# Reading a minibinder interface on an ArsR family regulator

The surface this binder covers is a patch of strands, loops and helix, rich in aromatic side chains, on a putative ArsR family transcriptional regulator from Candidatus Nitrososphaera gargensis. The binder, a 93-residue minibinder, meets it with its second and third helices. Every structure and binding outcome here is computed rather than measured.

Target sequence: MKKLQSSSTNSLRIIVSQAWPREDEMLIDRANNGVKISSLVGHNTILPTNVIENIMQRINELISKGIFERKMMEWVSVALFIADSQEATIAFPNTKREVDMNTMFVWEDPMFCEWCSDYFEYMWKDSKPLA

Starting binder: MIKKNIEKLVKEAKKILKELESADYDDDELIGELYDRFTQVVVKLNELEEEAEREGNEELYESITPRLKKLIGEFLKIDFAYQKFKKEKKKKN

The predicted pose of the binder on its target:
Amino acid sequence: MKKLQSSSTNSLRIIVSQAWPREDEMLIDRANNGVKISSLVGHNTILPTNVIENIMQRINELISKGIFERKMMEWVSVALFIADSQEATIAFPNTKREVDMNTMFVWEDPMFCEWCSDYFEYMWKDSKPLA
Amino acid sequence: MIKKNIEKLVKEAKKILKELESADYDDDELIGELYDRFTQVVVKLNELEEEAEREGNEELYESITPRLKKLIGEFLKIDFAYQKFKKEKKKKN
Repeated sequence: MKKLQSSSTNSLRIIVSQAWPREDEMLIDRANNGVKISSLVGHNTILPTNVIENIMQRINELISKGIFERKMMEWVSVALFIADSQEATIAFPNTKREVDMNTMFVWEDPMFCEWCSDYFEYMWKDSKPLA
Repeated sequence: MIKKNIEKLVKEAKKILKELESADYDDDELIGELYDRFTQVVVKLNELEEEAEREGNEELYESITPRLKKLIGEFLKIDFAYQKFKKEKKKKN
């Protein structure tokens, strides 16, 4: 998962099921290297309240540069990461209040990546901006 | 036996997917419960996959990976349909 997100060169489209500092740091790093980030967050996304402030400021700076865009959807079923339209990662949130990054499943199959892109774009088109 | 456990988990995952296909999508509590159960099965299958990889048991690893991917693919199709249903319901309301 880290390798997939770290190796993207043009774009990373994500659906966030939970916010982790380690994941957010990786997204910020990719954006600082010029990768355009499209992030879709759900009302049911788990966000730690007391750790977010520094990360939010850094993300807001990237949004102002047009490298990072965030939108909100009603409900996130699974986490989705699409790198350069060539790799898709599906992650399942743990119902035990813990998210285990080791439950991620990576595909490079073009047909699957296209399907994941269709899924993402369908959710993205009618979602509201998250400032 | 680990092979027997894999078959049990795959059978349970297929059962959950069938229940999701016939579920009333207005019943958010049921959908959530089935999603949670499916997730738990996938996590357990992934743990067995990781154990097989760690032990160098390539035969066992290859017996899990393609089945797990197929199950997840079927789940995503259902989830896409469920998400479309929820969007259309919101438009009516």

Each candidate edits the current lead, initially the starting binder, and is compared with it.

## 1. K69R and L76F

Suppose K69R and L76F were present. Would this binder become a poorer binder of the target?

Prediction: Yes, a poorer one. Both edits lie in helix 3. Arg69 rests on target Trp107, as the lysine does. Binder Leu76 sits against target Ile90, Phe112 and Trp115, while its replacement gives up Phe112 and reaches Val78 and Tyr119. A rigid ring may fit this hydrophobic site less well, though either edit could be responsible.

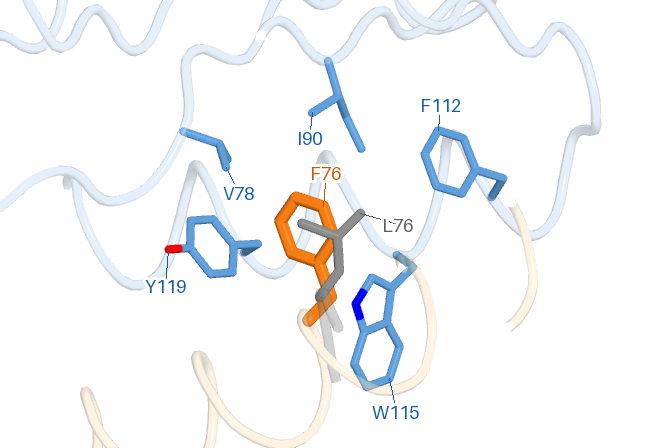
L76F, with the old side chain in gray, the new one in orange, and target Val78, Ile90, Phe112, Trp115 and Tyr119 in blue. Dashes in these pictures mark polar contacts in a single prediction; a bond that most other predictions lack is treated as absent in the text.

## 2. F38H

Evaluate F38H: better binder, worse binder, or equivalent?

Prediction: Equivalent. At this helix 2 position, both phenylalanine and histidine lie against target Phe92. A smaller, more polar ring seems adequate, but the current lead stays unchanged.

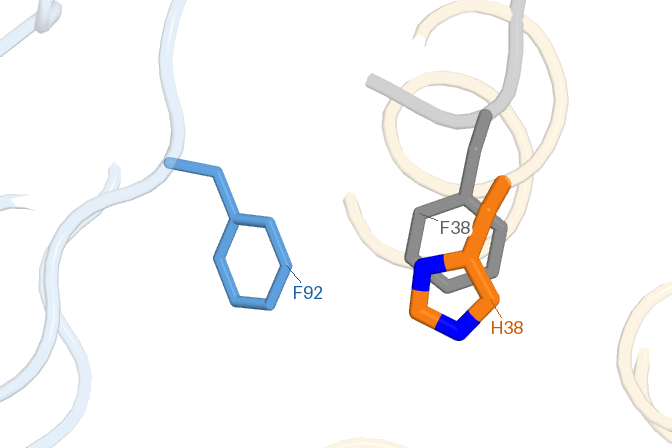
F38H beside target Phe92.

## 3. L76H and D79E

Classify the L76H, D79E variant as affinity-enhancing, affinity-reducing, or neutral toward the target.

Prediction: Affinity-reducing. Glu79 preserves the aspartate's hydrogen bonds to target Ser77 and Tyr119. His76 leaves target Ile90 and Phe112, touching Trp115, Cys116 and Tyr119. A polar ring in a greasy site is the likelier cause, although the edits are not separated.

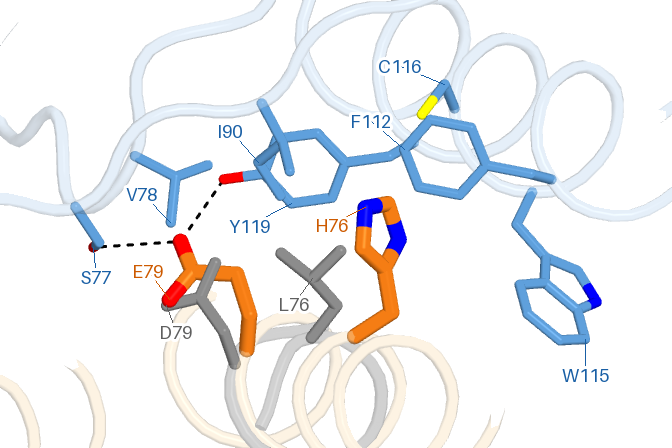
L76H and D79E with target Ser77, Ile90, Phe112, Trp115, Cys116 and Tyr119.

## 4. K69V

If we make K69V, do we lose affinity?

Prediction: No, affinity is kept. Valine retains the lysine's contact with target Trp107 and adds Phe112. At this stage Lys69 forms no salt bridge, so a small hydrophobic group can plausibly stand in for its carbon chain. The edit is not carried forward.

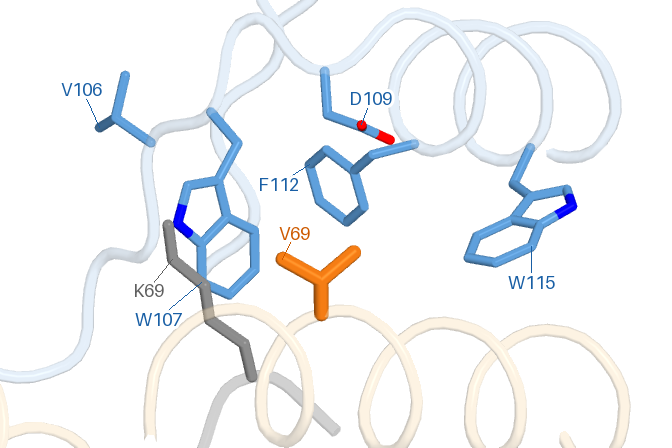
K69V near target Trp107, Asp109 and Phe112.

## 5. F80L

Suppose F80L were present. Would the design bind the target more poorly?

Prediction: No, it binds better. In helix 3, Phe80 spreads across target Trp115, Asp118, Tyr119 and Tyr122, whereas leucine keeps only Tyr122. Elsewhere, binder Thr65 gains target Trp107, Lys69 gains Phe112, and Leu76 gains Tyr119. Removing the bulky ring may let the helix settle more comfortably. This candidate becomes the current lead.

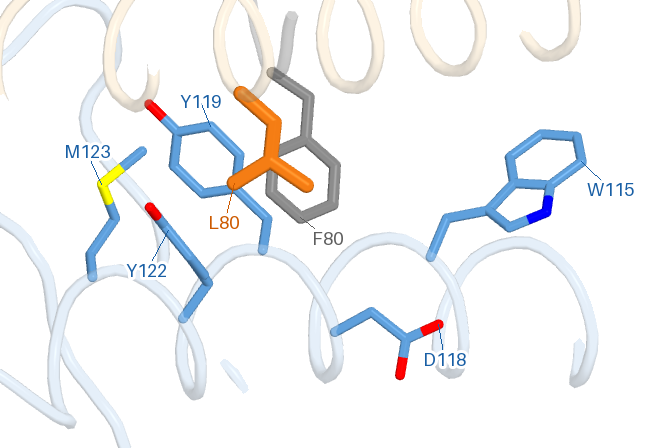
F80L with target Trp115, Asp118, Tyr119 and Tyr122.

## 6. V42M and Q83K

Evaluate V42M with Q83K: better binder, worse binder, or equivalent?

Prediction: Better binder. In helix 2, Val42 touches target Phe92, and the longer, flexible methionine also reaches Phe105. In helix 3, Gln83 hydrogen-bonds to the backbone of target Trp75 and touches Met123. Lysine instead lies along Met73, Trp75 and Met123 and hydrogen-bonds to Ser77. Either edit may help by covering more hydrophobic surface, and both enter the current lead.

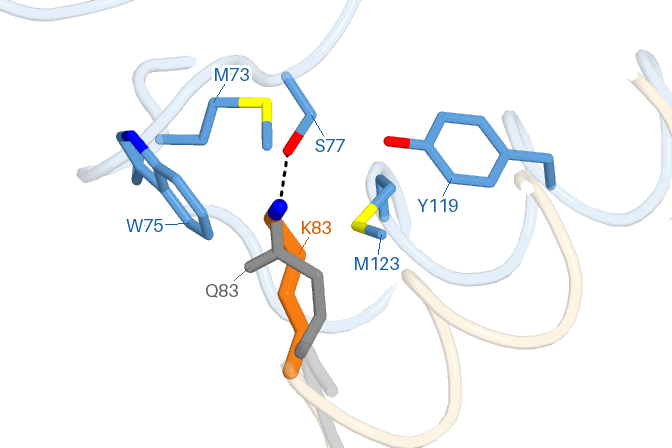
Q83K among target Met73, Trp75, Ser77 and Met123.

## 7. K69Y

Classify K69Y as affinity-enhancing, affinity-reducing, or neutral.

Prediction: Affinity-reducing. In the current lead, Lys69 now forms a salt bridge with target Asp109 as well as resting on Trp107. Tyrosine gains target Phe112 and a hydrogen bond to the Val106 backbone, but loses the bridge. Binder Leu68 and Ile72 also slip off target Trp107. The new contacts apparently fail to repay these losses.

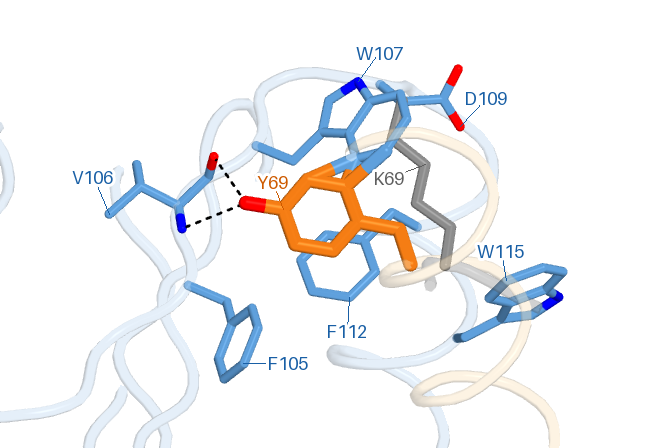
K69Y with target Val106, Trp107, Asp109 and Phe112.

## 8. V43K and L80I

If we make V43K and L80I, do we lose affinity?

Prediction: No, we gain it. Val43, in helix 2, only grazes target Phe92, while lysine reaches Thr103 and forms a salt bridge with Asp100 in a target loop. Ile80 keeps the leucine's contact with target Tyr122 and adds Tyr119. The charge pair and the branched side chain's fit could each contribute. Both edits join the current lead.

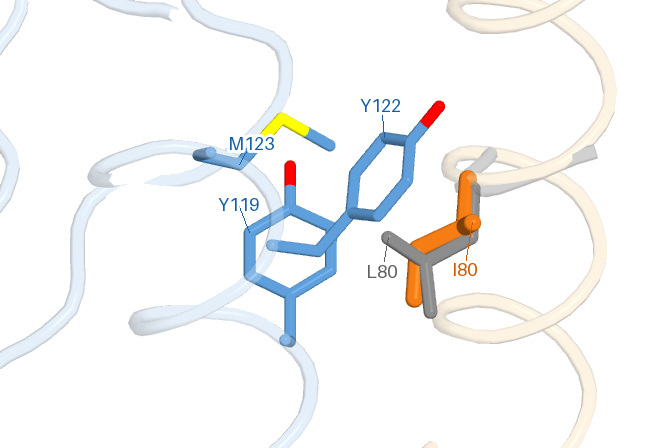
L80I with target Tyr119, Tyr122 and Met123.

## 9. K69Y and K70F

Suppose K69Y and K70F were present. Would this be a poorer binder?

Prediction: Yes, a poorer one. Tyr69 lies along target Phe105, Val106, Trp107 and Phe112, but the salt bridge to Asp109 disappears. Next door, Lys70 brushes target Trp115, and phenylalanine finds no lasting partner. The result resembles that of K69Y alone.

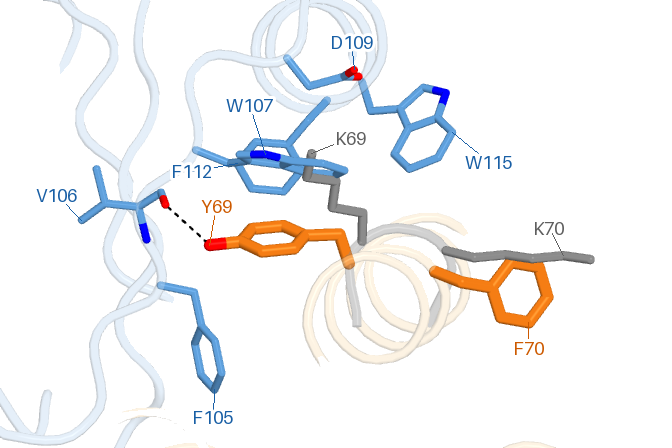
K69Y and K70F near target Phe105, Trp107, Asp109, Phe112 and Trp115.

## 10. N46G and K69Y

Evaluate N46G with K69Y: better, worse, or equivalent?

Prediction: Worse binder. Glycine gives up most of the contact that Asn46, in helix 2, makes with target Phe105. Tyr69 adds target Trp115 but leaves Asp109. This candidate alone cannot apportion the loss.

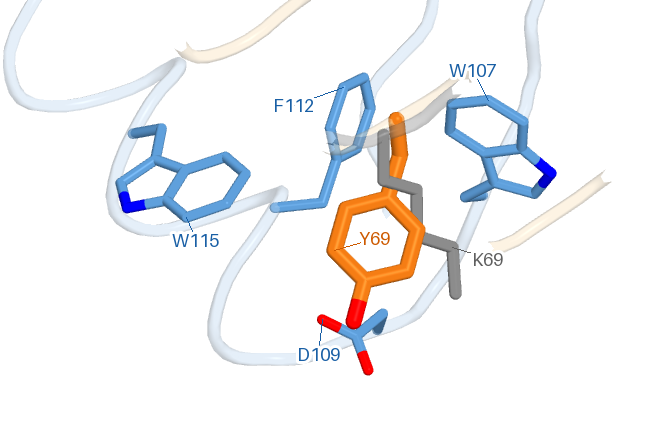
K69Y with target Trp107, Asp109, Phe112 and Trp115.

## 11. K69Y on the current lead

Classify K69Y alone, now alongside Lys43 and Ile80: affinity-enhancing, affinity-reducing, or neutral?

Prediction: Affinity-reducing. Tyrosine touches target Trp107, Asp109 and Phe112, as lysine does, and adds Trp115. It cannot supply a positive charge, however, which points to the salt bridge mattering more than extra aromatic contact.

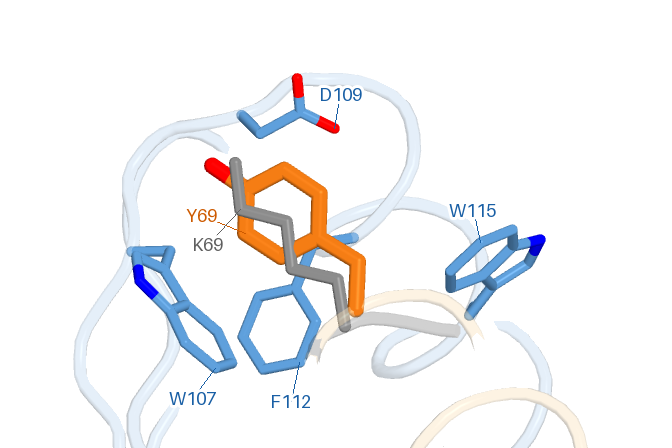
K69Y beside target Trp107, Asp109, Phe112 and Trp115.

## 12. P66K and K69Y

If we make P66K and K69Y, do we lose affinity?

Prediction: Yes, affinity falls. Neither proline nor lysine at binder position 66, in helix 3, engages the target, so the added charge does not replace the bridge to target Asp109 that Tyr69 forfeits. Binder Ile72 also loses target Phe92.

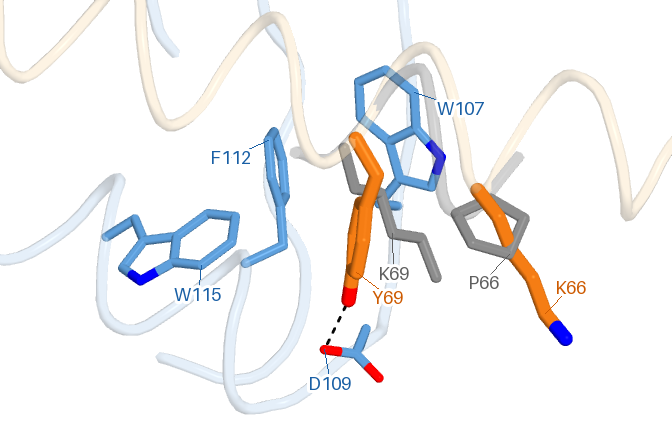
P66K and K69Y with target Trp107, Asp109, Phe112 and Trp115.

## 13. T39A and N46G

Suppose T39A and N46G were present. Would binding be poorer?

Prediction: No, about as good as before. Ala39 still meets target Phe92, as the threonine does, while Gly46 largely withdraws from target Phe105. These helix 2 side chains seem to contribute little. Neither edit is kept.

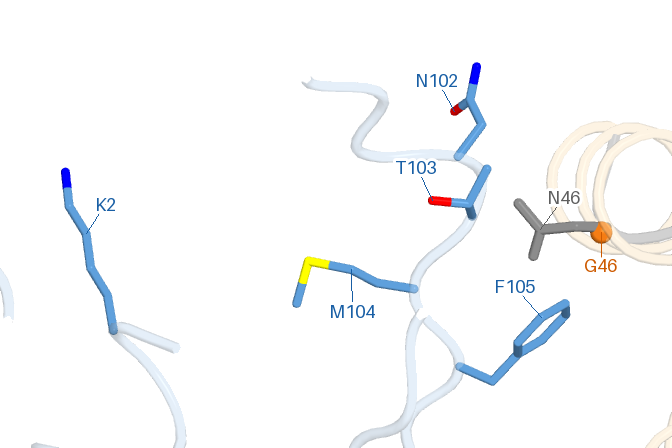
N46G near target Asn102, Thr103, Met104 and Phe105.

## 14. E49H

Evaluate E49H: better binder, worse binder, or equivalent?

Prediction: Equivalent. Glu49, in helix 2, skims target Phe105 and Trp107, and histidine skims only Trp107. The position is probably too peripheral for this change to matter, and the glutamate stays.

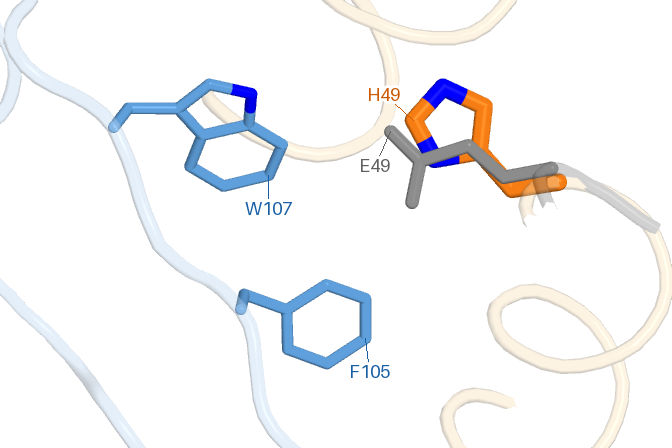
E49H near target Phe105 and Trp107.

## 15. L76V and Y82M

Classify the L76V, Y82M variant as affinity-enhancing, affinity-reducing, or neutral.

Prediction: Affinity-reducing. Leu76 now reaches target Ile90, Cys116 and Tyr119, but the shorter valine retains only Tyr119. Farther along helix 3, Met82 touches target Trp75, as the tyrosine does. An underfilled site at position 76 is a plausible cause, though Y82M may share the blame.

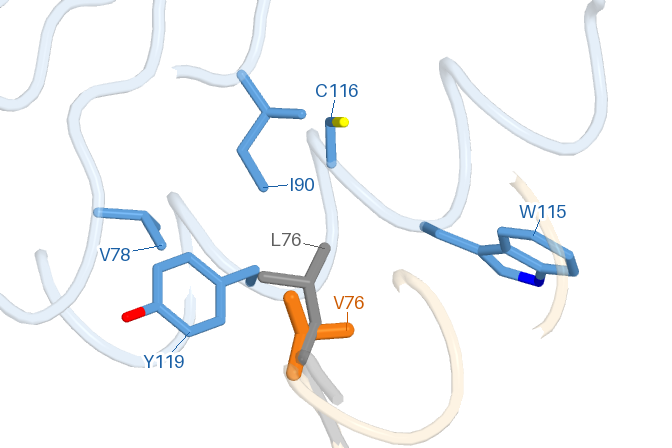
L76V with target Ile90, Trp115, Cys116 and Tyr119.

## 16. K70F

If we make K70F, do we lose affinity?

Prediction: No, affinity is kept. Both side chains make only glancing contact with target Trp115, so the edit offers little and is left behind. Its neutrality suggests that K69Y drives the loss in candidate 9.

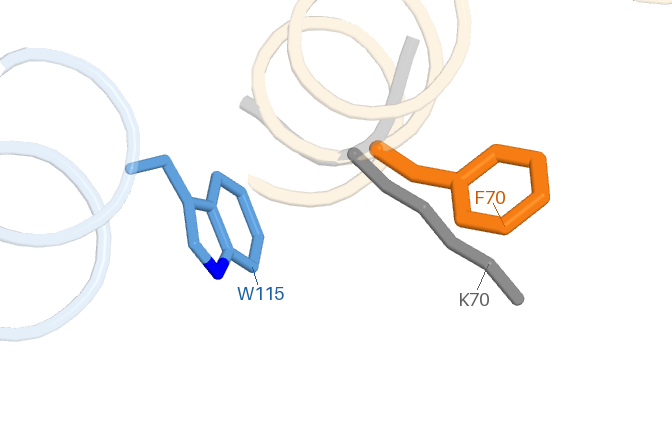
K70F near target Trp115.

## 17. E53I and L68R

Suppose E53I and L68R were present. Would this become a poorer binder?

Prediction: Yes, a poorer one. Binder position 53, in helix 2, stays clear of the target with either residue. Arg68, in helix 3, touches target Phe105 and Trp107 just as leucine does, while binder Phe75 loses target Val78. The contacts give no clear explanation, though partly burying an unpaired charge could be costly.

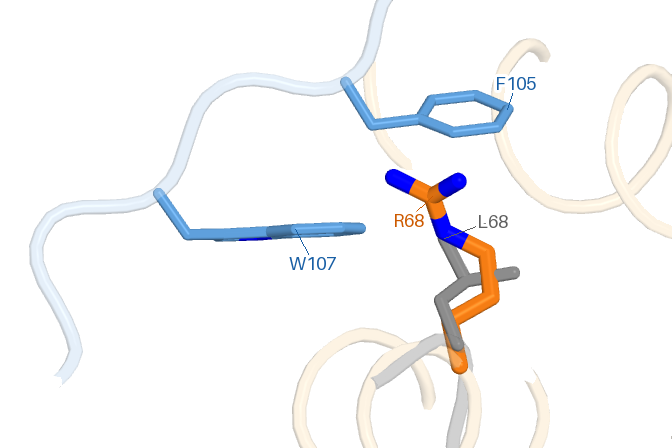
L68R against target Phe105 and Trp107.

## 18. N46G

Evaluate N46G alone: better, worse, or equivalent?

Prediction: Equivalent. Removing the asparagine side chain loosens the contact with target Phe105 at no evident cost, which implicates K69Y in candidate 10. The current lead keeps Asn46.

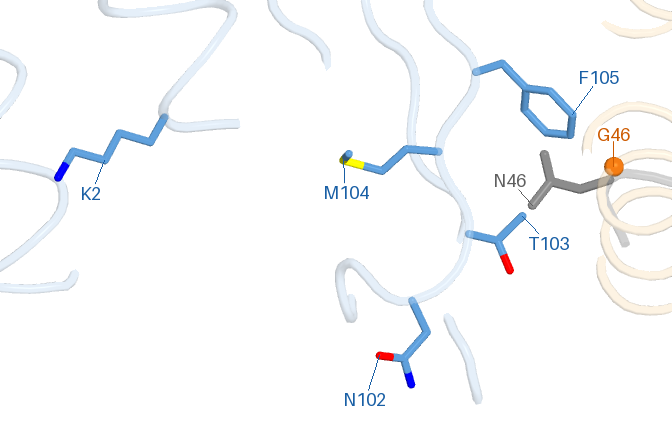
N46G with target Thr103, Met104 and Phe105.

## 19. E50N

Classify E50N as affinity-enhancing, affinity-reducing, or neutral.

Prediction: Neutral. Neither residue at this helix 2 position holds a contact with the target, so removing the charge appears unimportant. The edit is not kept.

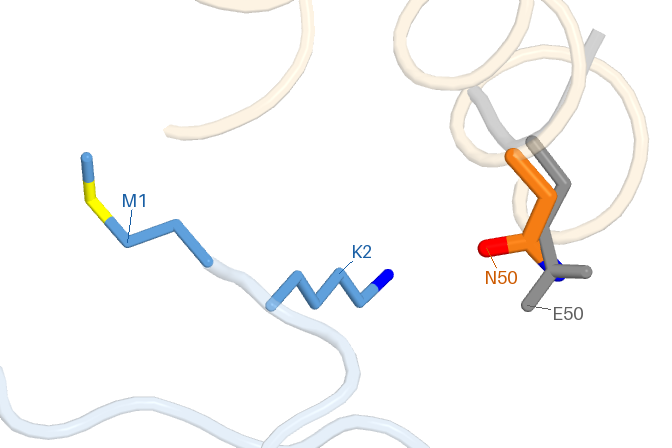
E50N with target Met1 and Lys2.

## The resulting design

The best design is candidate 8, which differs from the start by V42M, V43K, F80I and Q83K. It is predicted to bind far better than the starting binder, and its interface is modelled with confidence.

Final binder: MIKKNIEKLVKEAKKILKELESADYDDDELIGELYDRFTQVMKKLNELEEEAEREGNEELYESITPRLKKLIGEFLKIDIAYKKFKKEKKKKN

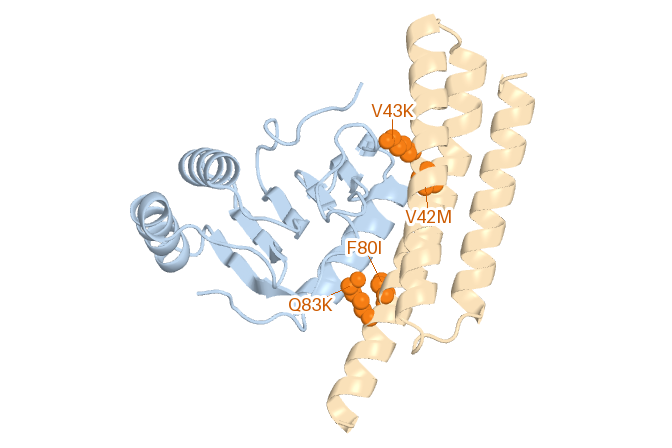
The final complex, with the target in pale blue, the binder in pale orange, and side chains that differ from the start as orange spheres.

## What this target wants from a binder

The predictions favor a hydrophobic center, with binder Met42, Leu68, Ile72 and Phe75 covering the patch around target Phe92, Phe105 and Trp107. They favor leucine at binder position 76, against target Ile90, Cys116 and Tyr119, and a branched aliphatic residue over phenylalanine at position 80, beside target Tyr122.

Around this center, the favored design places long, positive side chains by the target's acidic loop residues: binder Lys43 pairs with target Asp100, Lys69 with Asp109, Lys87 with Asp126, and Lys90 with Glu74. Binder Asp79 and Lys83 both hydrogen-bond to target Ser77. Of the charge pairs, only that of Lys69 is probed by a single edit.

The clearest thing to avoid is tyrosine at binder position 69. Phenylalanine, histidine or valine at 76 and arginine at 68 also look unfavorable, although each is seen only in a paired edit. Binder positions 38, 39, 46, 49, 50 and 70 tolerate the replacements tried, with no predicted gain. Overall, the predictions favor well-fitted side chains and matched charges over added aromatic bulk.